The target is the J domain of the co-chaperone protein DjlA from Aliivibrio fischeri.

Target sequence: DAYNLLGISEDADPKTIKRAHRKLMNEHHPDKLVAKGLPPEMMNMAKEKAQEIQAAYDLIKKEKGIK

Starting nanobody (VHH), numbered sequentially along the chain: QVQLQESGGGTVQPGGSLKLSCSAAPEPGWKVVIMGWFRQAPGQEREFVAGIFMKFGTTYYADSVKGRFTISRDNAMNAVYLQMNSVKAEDTAVYYCAAVFIDTSSPSGRSELYWGQGTQVTVSS

Co-folded model of the target and the binder:
Amino acid sequence: DAYNLLGISEDADPKTIKRAHRKLMNEHHPDKLVAKGLPPEMMNMAKEKAQEIQAAYDLIKKEKGIK
Amino acid sequence: QVQLQESGGGTVQPGGSLKLSCSAAPEPGWKVVIMGWFRQAPGQEREFVAGIFMKFGTTYYADSVKGRFTISRDNAMNAVYLQMNSVKAEDTAVYYCAAVFIDTSSPSGRSELYWGQGTQVTVSS
Repeated sequence: DAYNLLGISEDADPKTIKRAHRKLMNEHHPDKLVAKGLPPEMMNMAKEKAQEIQAAYDLIKKEKGIK
Repeated sequence: QVQLQESGGGTVQPGGSLKLSCSAAPEPGWKVVIMGWFRQAPGQEREFVAGIFMKFGTTYYADSVKGRFTISRDNAMNAVYLQMNSVKAEDTAVYYCAAVFIDTSSPSGRSELYWGQGTQVTVSS
């Protein structure tokens, strides 16, 4: 589920949720991984994972009323 | 400088099994994000075999190996494994470990891709 993907508790406060999202995106965003001859398959992996992380964050924001 | 250490290659009969291993030792402030396996047969381009997100455990496979090969990881060891089952002659190749590292100590978040030296897998009757 979305909370497990972000590595946070369902009871996490908005600051913790935002921090978790920012950390994961900085680590997995394709823009961070694109340089230095990354093979297309690994780039595609990164793109898919980044979309998954963003979708989880958006869902949690909606559930918690976070802007 | 980080090096990837592969092991487990060798000769195996068709229909047999073999397990490859690869480990990495990132420098402080660096984290391994993706590890995977590529292979190259003589006269062929290097091709993707399997990949895994070290944090999430999510796996990806080339169509040619789905159902026969399984990739797995050990986060504590920064290691990745490739279990090769039901091997075929076309699996004969040098198998290369690949890893993507990120610098978590810098706001810019630099990344580096490293390749192992390769380990030979030969499928012969």

All structures and binding outcomes described here are computed predictions, and none has been tested by experiment.

## Variant 1: G109R

The substitution G109R replaces a CDR3 glycine that only grazes target K32. It is predicted to be neutral, and the starting design remains the parent. The arginine makes marginal contact with target E27 and K32 but forms no salt bridge, which may explain why the added charge brings nothing.

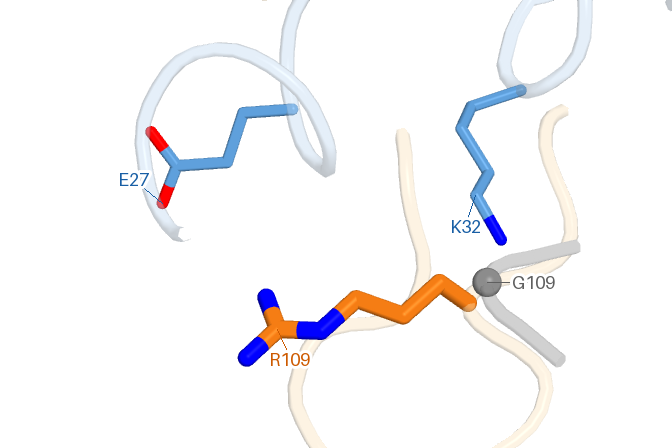
G109R beside target E27 and K32, with the old side chain in gray, the new one in orange and target residues in blue. Dashes in these pictures mark polar contacts in a single prediction; the discussion ignores those that don't recur across predictions.

## Variant 2: I102K

In CDR3, I102K changes an isoleucine that rests against target E27. Computed binding goes up, and this variant becomes the parent. The lysine lightly contacts target N26, E27, K32 and L33, while the hydrogen bond from binder S111 moves from the backbone of target K32 to that of L33. A flexible, positive side chain plausibly suits the surroundings of the acidic E27 better than a hydrophobic one, although no salt bridge appears.

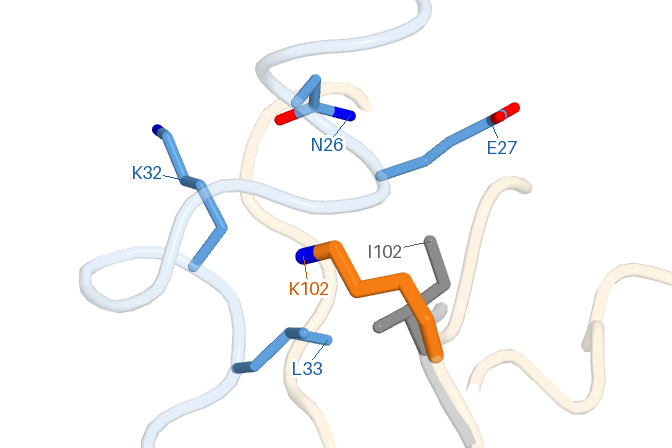
I102K with target N26, E27, K32 and L33.

## Variant 3: F53L and L113R

F53L removes a CDR2 ring lying against target H28, M45 and K49, and L113R replaces a CDR3 leucine that covers target loop residues G37, L38 and P39. The pair scores below the parent and is discarded. Binder L53 keeps M45 and K49 but loses H28. Binder R113 retains L38 and P39 and hydrogen bonds to the target backbone at K36 and G37. The lost ring or the charge on a nonpolar patch could outweigh these bonds, but the two effects cannot be separated.

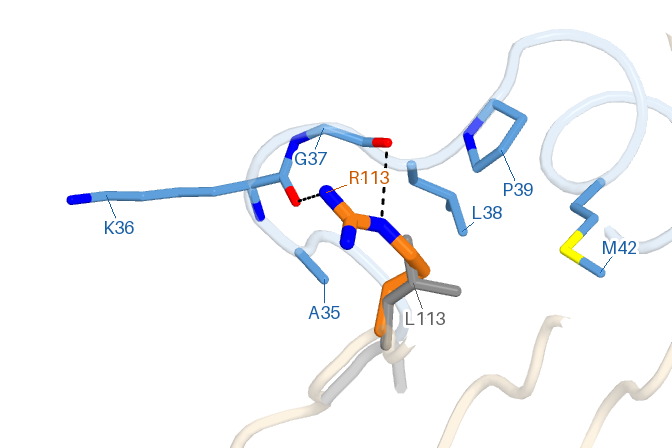
L113R with target residues A35 to P39 and M42.

## Variant 4: L113Y

L113Y alters the same binder leucine, next to target G37, L38 and P39, this time alone. The substitution is predicted to impair binding and is not kept. Tyrosine meets the same target residues, so the contacts do not explain the loss. Its hydroxyl may be poorly accommodated on this nonpolar stretch.

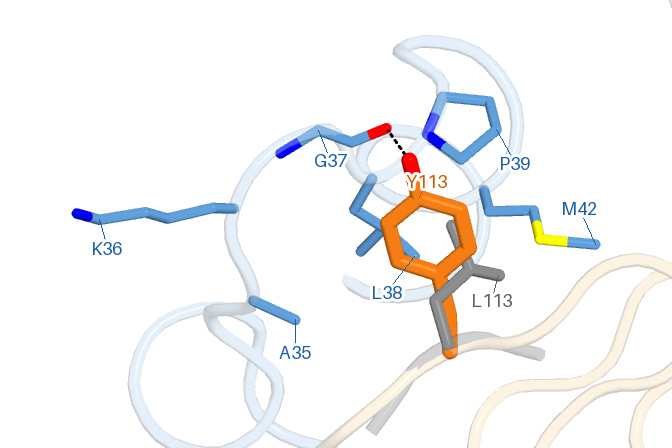
L113Y alongside target G37, L38, P39 and M42.

## Variant 5: V100L

V100L lengthens a CDR3 valine that scarcely reaches target L33, L38 and M42. The modelled interface improves, and V100L joins I102K in the parent. Leucine now sits firmly against target L33 and L38. Binder F38 loses target M42, and the hydrogen bonding of binder S111 shifts from the backbone of target L33 and V34 to that of K32. The extra carbon probably fills a hydrophobic gap that valine leaves open.

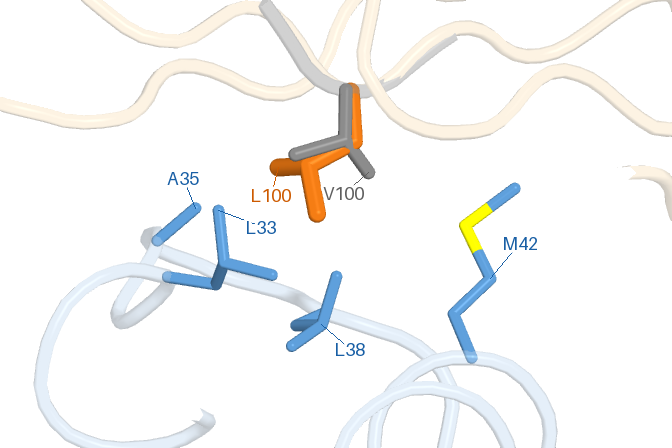
V100L with target L33, A35, L38 and M42.

## Variant 6: Y60W and L113I

Y60W enlarges a CDR2 tyrosine that contacts target M45, while L113I moves the branch point of the leucine lying on target L38 and P39. Computed binding goes down, so neither is retained. Binder W60 additionally reaches target N44 and E48, and binder I113 adds target G37 and M42. The broader contacts do not account for the decline, and either substitution could be responsible.

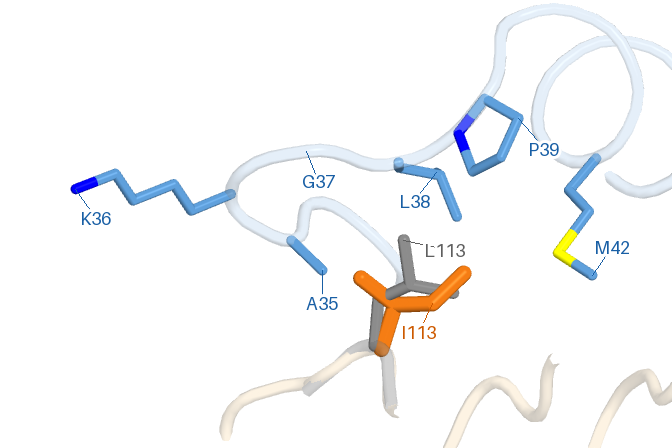
L113I next to target G37, L38, P39 and M42.

## Variant 7: L113F

L113F puts an aromatic ring in place of the binder leucine at target L38 and P39. The variant scores about level with the parent, which keeps its leucine. Phenylalanine extends to target G37 and M42, and binder F48 gains target M45, but binder V33 loses target H28. These changes may cancel. The tolerance of a plain ring suggests that the hydroxyl is the liability in L113Y, although the two variants have different parents.

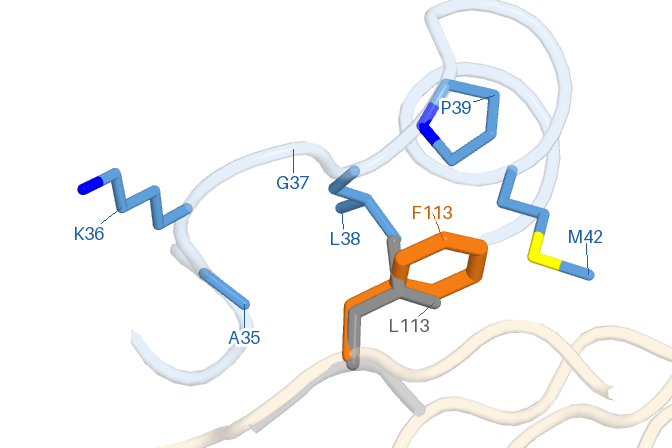
L113F with target residues A35 to P39 and M42.

## Variant 8: F53Y

F53Y adds a hydroxyl to the CDR2 ring set among target helix residues H28, M45 and K49. It is predicted to be deleterious and is dropped. The tyrosine hydrogen bonds to H28 and stays against K49 but leaves M45. Binder V33 also loses target H28, and binder F56 loses target L24 and I53. Accommodating the hydroxyl appears to disturb more hydrophobic packing than the new bond repays.

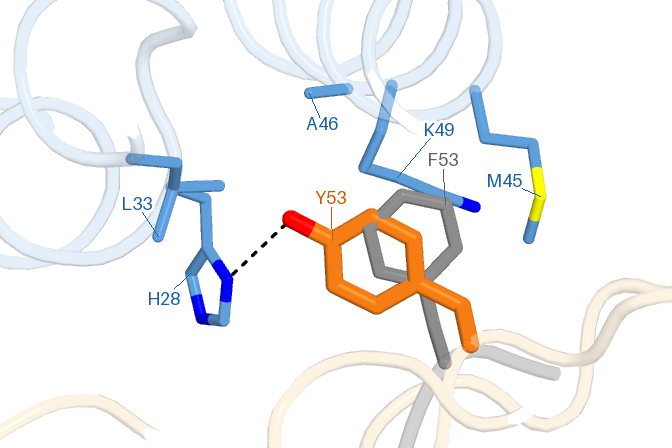
F53Y among target H28, L33, M45, A46 and K49.

## Variant 9: S111Q

S111Q lengthens a CDR3 serine that touches target L33 and hydrogen bonds to the backbone of target K32. The modelled interface deteriorates, and the parent is unchanged. Glutamine bonds instead to the target backbone at H29 and D31 and contacts P30 and V34. Hydrogen bonds also appear elsewhere, but binder V33 and L100 both lose target L33, and binder K102 loses target K32. The longer side chain likely disrupts the fit around L33.

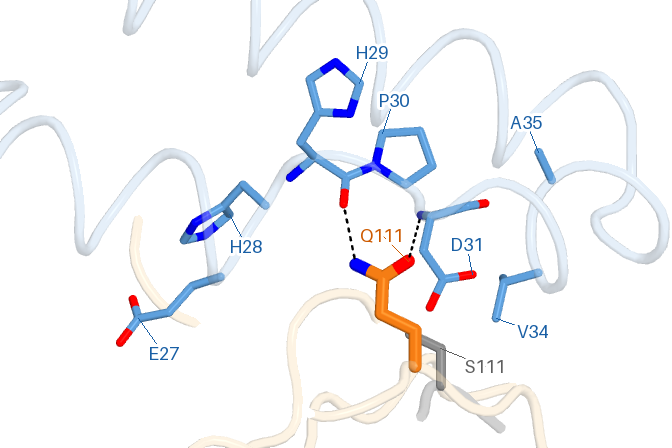
S111Q with target H29, P30, D31 and V34.

## Variant 10: V33I and G36F

In CDR1, V33I extends a valine that contacts target H28 and L33, and G36F replaces a glycine at the fringe of target M42. Computed binding goes down sharply, and both are discarded. Binder I33 keeps the same partners and F36 meets target M42 and M45, but binder I34 loses M42 and binder K102 loses target L33. Crowding by the new ring is a plausible cause, though V33I may contribute.

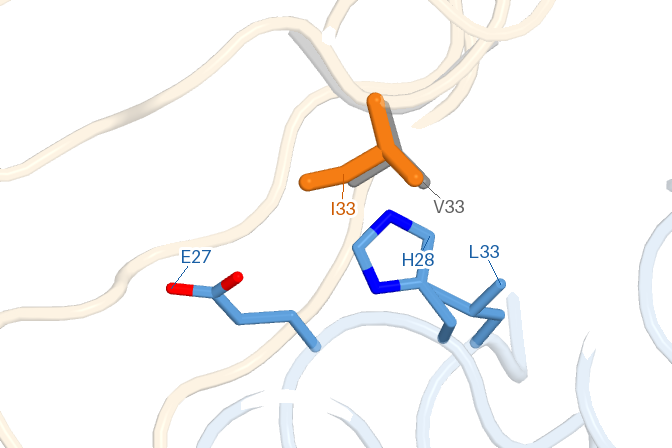
V33I beside target E27, H28 and L33.

## Variant 11: G51F and I52M

G51F and I52M change adjacent CDR2 residues, each in only faint contact with target M45. The variant scores far below the parent and is not carried forward. Its position on the target cannot be modelled reliably, so no new contacts can be assigned. The ring may not fit where glycine sits, or the methionine may unsettle CDR2.

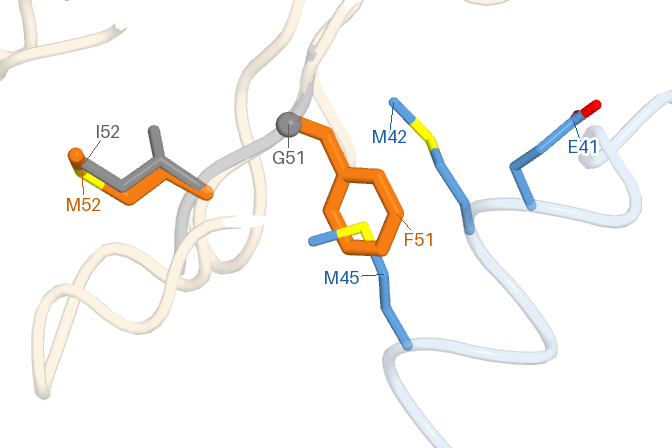
G51F and I52M superimposed on the parent's pose, with target E41, M42 and M45.

## Variant 12: F101L and S111A

In CDR3, F101L replaces a residue with no stable target contact, and S111A removes the hydroxyl of the serine that touches target L33 and bonds to the K32 backbone. Together they are predicted to improve binding, and both enter the parent. Binder L101 likewise has no persistent partner on the target, while A111 keeps L33 without the hydrogen bond, which thus seems dispensable. Alanine may suit the nonpolar L33, or L101 may help shape CDR3, but neither can be credited alone.

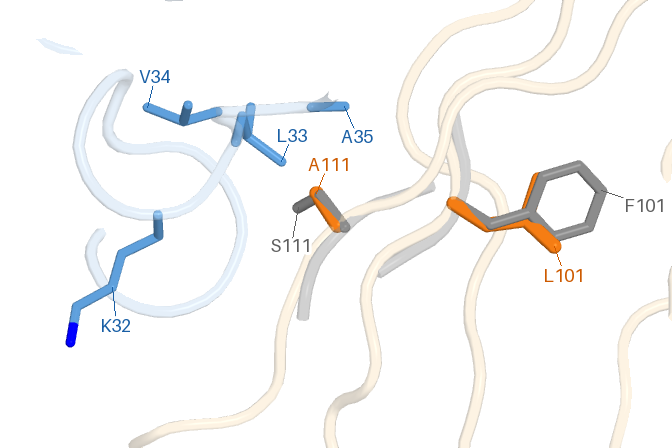
S111A and F101L with target K32, L33, V34 and A35.

## Variant 13: L100I and K102F

L100I reshapes the CDR3 leucine against target L33 and L38, and K102F replaces the lysine that now lies along target K32 and L33. The combination is predicted to be strongly deleterious and is rejected. Binder I100 trades target L33 for M42, and F102 contacts target N26 and E27 instead. Binder V33, I34 and L113 lose target L33, M42 and L38, respectively. Despite new hydrogen bonds elsewhere, the hydrophobic cluster seems to loosen, through either substitution or both.

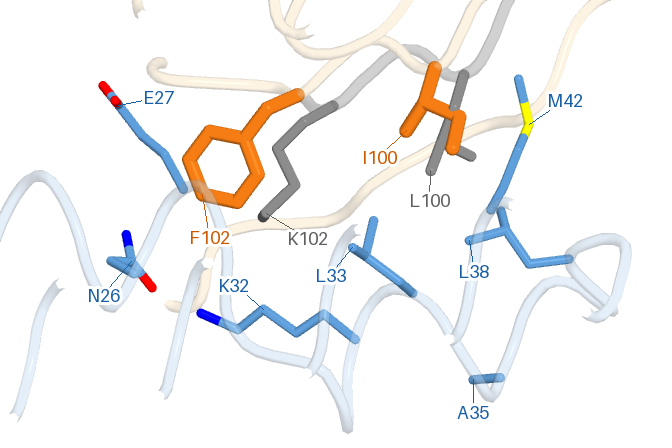
L100I and K102F with target N26, E27, K32, L33, L38 and M42.

## Variant 14: L113A

L113A truncates the CDR3 leucine, which in this parent spans target L38, P39 and M42. The variant scores below the parent, so leucine stays. Alanine reaches only L38. The loss of P39 and M42 suggests that this position needs enough nonpolar bulk to cover the patch.

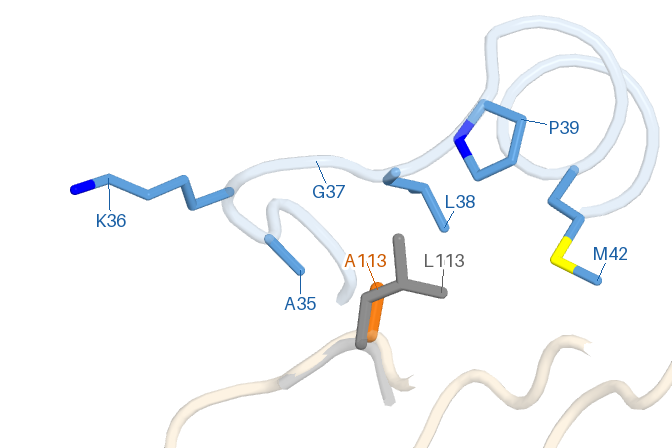
L113A near target L38, P39 and M42.

## Variant 15: T104I

T104I exchanges a CDR3 threonine that just brushes target E27 for a hydrophobic residue. Computed binding is essentially unchanged, and the substitution is not adopted. Isoleucine makes the same glancing contact, consistent with a peripheral position that contributes little.

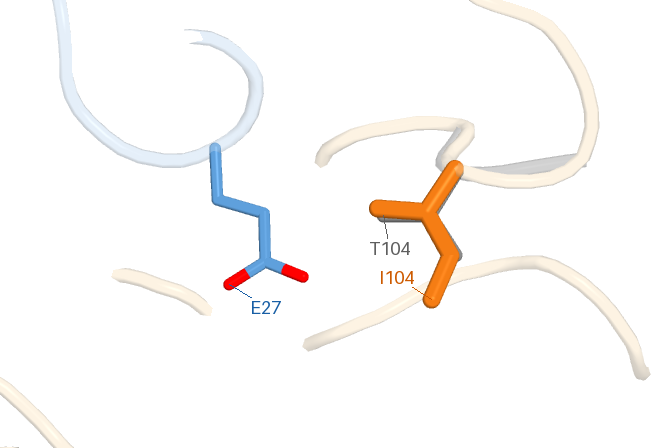
T104I beside target E27.

## Variant 16: T58S

T58S removes a methyl group from the CDR2 threonine that hydrogen bonds to target K49. The change is predicted to be neutral, and the parent retains threonine. Serine preserves the bond, which suggests that the methyl group adds little.

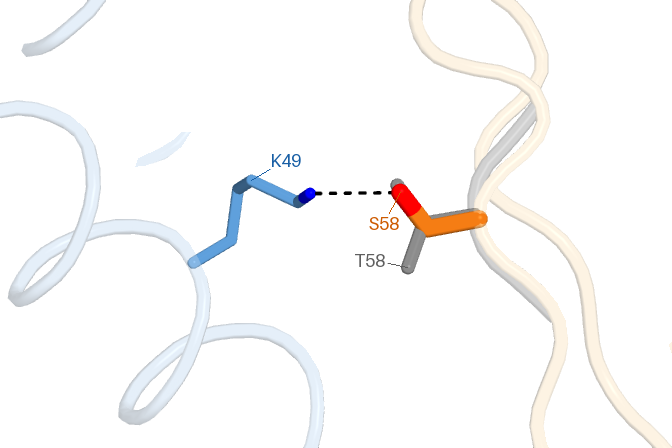
T58S beside target K49.

## Variant 17: F56D

F56D places an acid where a CDR2 phenylalanine nestles among target helix residues L5, L24, H28, K49 and I53. The modelled interface deteriorates severely, and the variant is discarded. Aspartate forms a salt bridge with K49 but gives up the packing of the ring. Binder K55 pairs with target E27 while approaching the like-charged K23, and binder V33 loses target H28. The new salt bridges apparently cannot replace burial of a ring in this largely hydrophobic pocket.

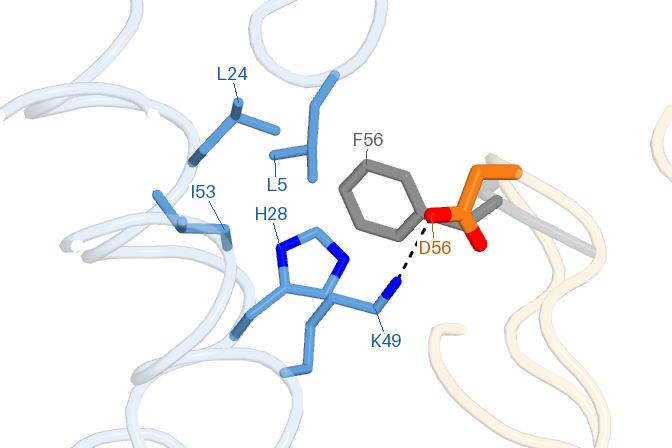
F56D among target L5, L24, H28, K49 and I53.

## Variant 18: A111L

A111L enlarges the CDR3 alanine that touches target L33. It is predicted to impair binding greatly, and alanine is kept. Leucine gains no further partner, while binder V33 loses target L33 and binder F56 loses target L24. New polar contacts, including a salt bridge from binder E112 to target K36, do not compensate. Taken with S111Q, this suggests that position 111 has room only for a small residue, whatever its polarity.

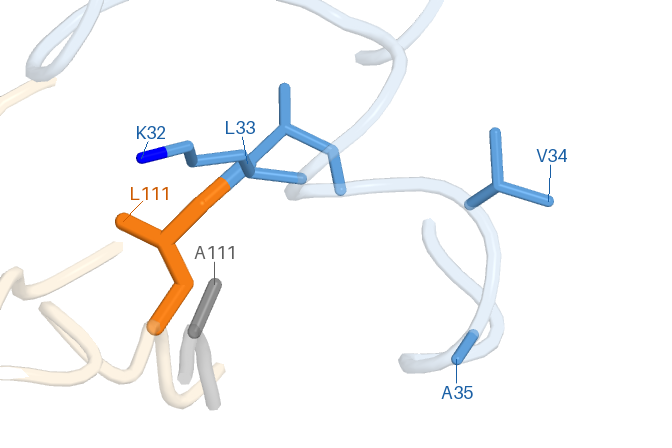
A111L with target K32, L33, V34 and A35.

## Variant 19: G51N

G51N gives a side chain to the CDR2 glycine that skims target M45. The variant scores on a par with the parent and is not adopted. Asparagine contacts target M42 and M45, and binder Y60 gains a hydrogen bond to target E48, but binder F56 and L113 lose target L24 and L38, respectively. Gains and losses may balance, and glycine does not appear essential here.

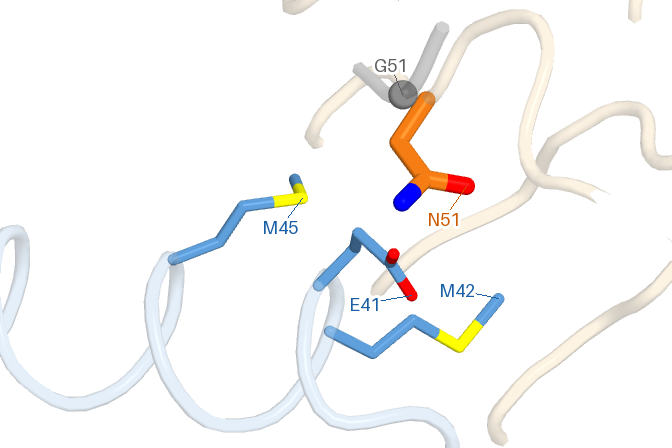
G51N with target E41, M42 and M45.

## Final design

The best design is variant 12, which carries V100L, F101L, I102K and S111A, all in CDR3. Its computed binding is far above that of the starting nanobody, and its interface is predicted with confidence.

Final sequence: QVQLQESGGGTVQPGGSLKLSCSAAPEPGWKVVIMGWFRQAPGQEREFVAGIFMKFGTTYYADSVKGRFTISRDNAMNAVYLQMNSVKAEDTAVYYCAALLKDTSSPSGRAELYWGQGTQVTVSS

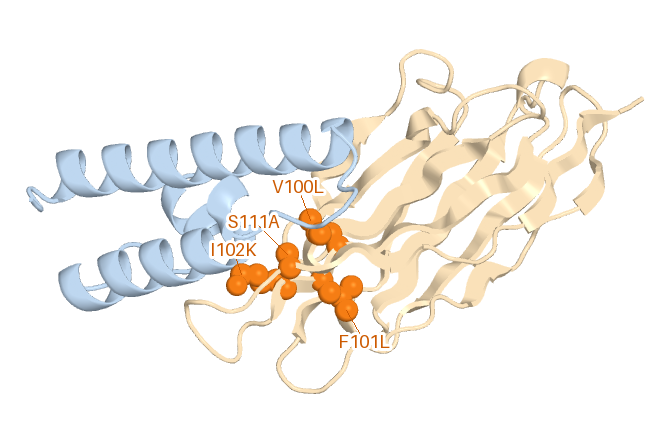
The final complex, with the target in pale blue, the binder in pale orange and side chains that differ from the start as orange spheres.

## What the predictions favor

The predictions favor a binder that covers two largely hydrophobic areas of the target. On the helices, binder F56 occupies the pocket of target L5, L24, H28, K49 and I53, and binder F53 spans target H28, M45 and K49. Phenylalanine is preferred to the alternatives tried at both. Binder I34, F38, F48, Y60 and W115 extend the interface over target P39, E41, M42 and M45. Threonine or serine at binder position 58 supplies a hydrogen bond to target K49, and binder K31, never varied, pairs with target E27.

On the target loop, L33, L38 and P39 are best matched by leucine at binder position 100, a small residue such as alanine at 111, and leucine or phenylalanine at 113, with binder V33 also against target L33. Lysine is favored at binder position 102, on the polar rim, while the substitutions tried at 104 and 109 make little difference.

The predictions disfavor an acid at binder position 56, a hydroxyl on the ring at 53 or 113, truncation at 113 and bulk at 111. Large rings in place of binder G36 or G51 are also suspect, although each appears only alongside another substitution. Added hydrogen bonds and salt bridges repeatedly fail to raise computed binding when they come at the expense of existing hydrophobic packing.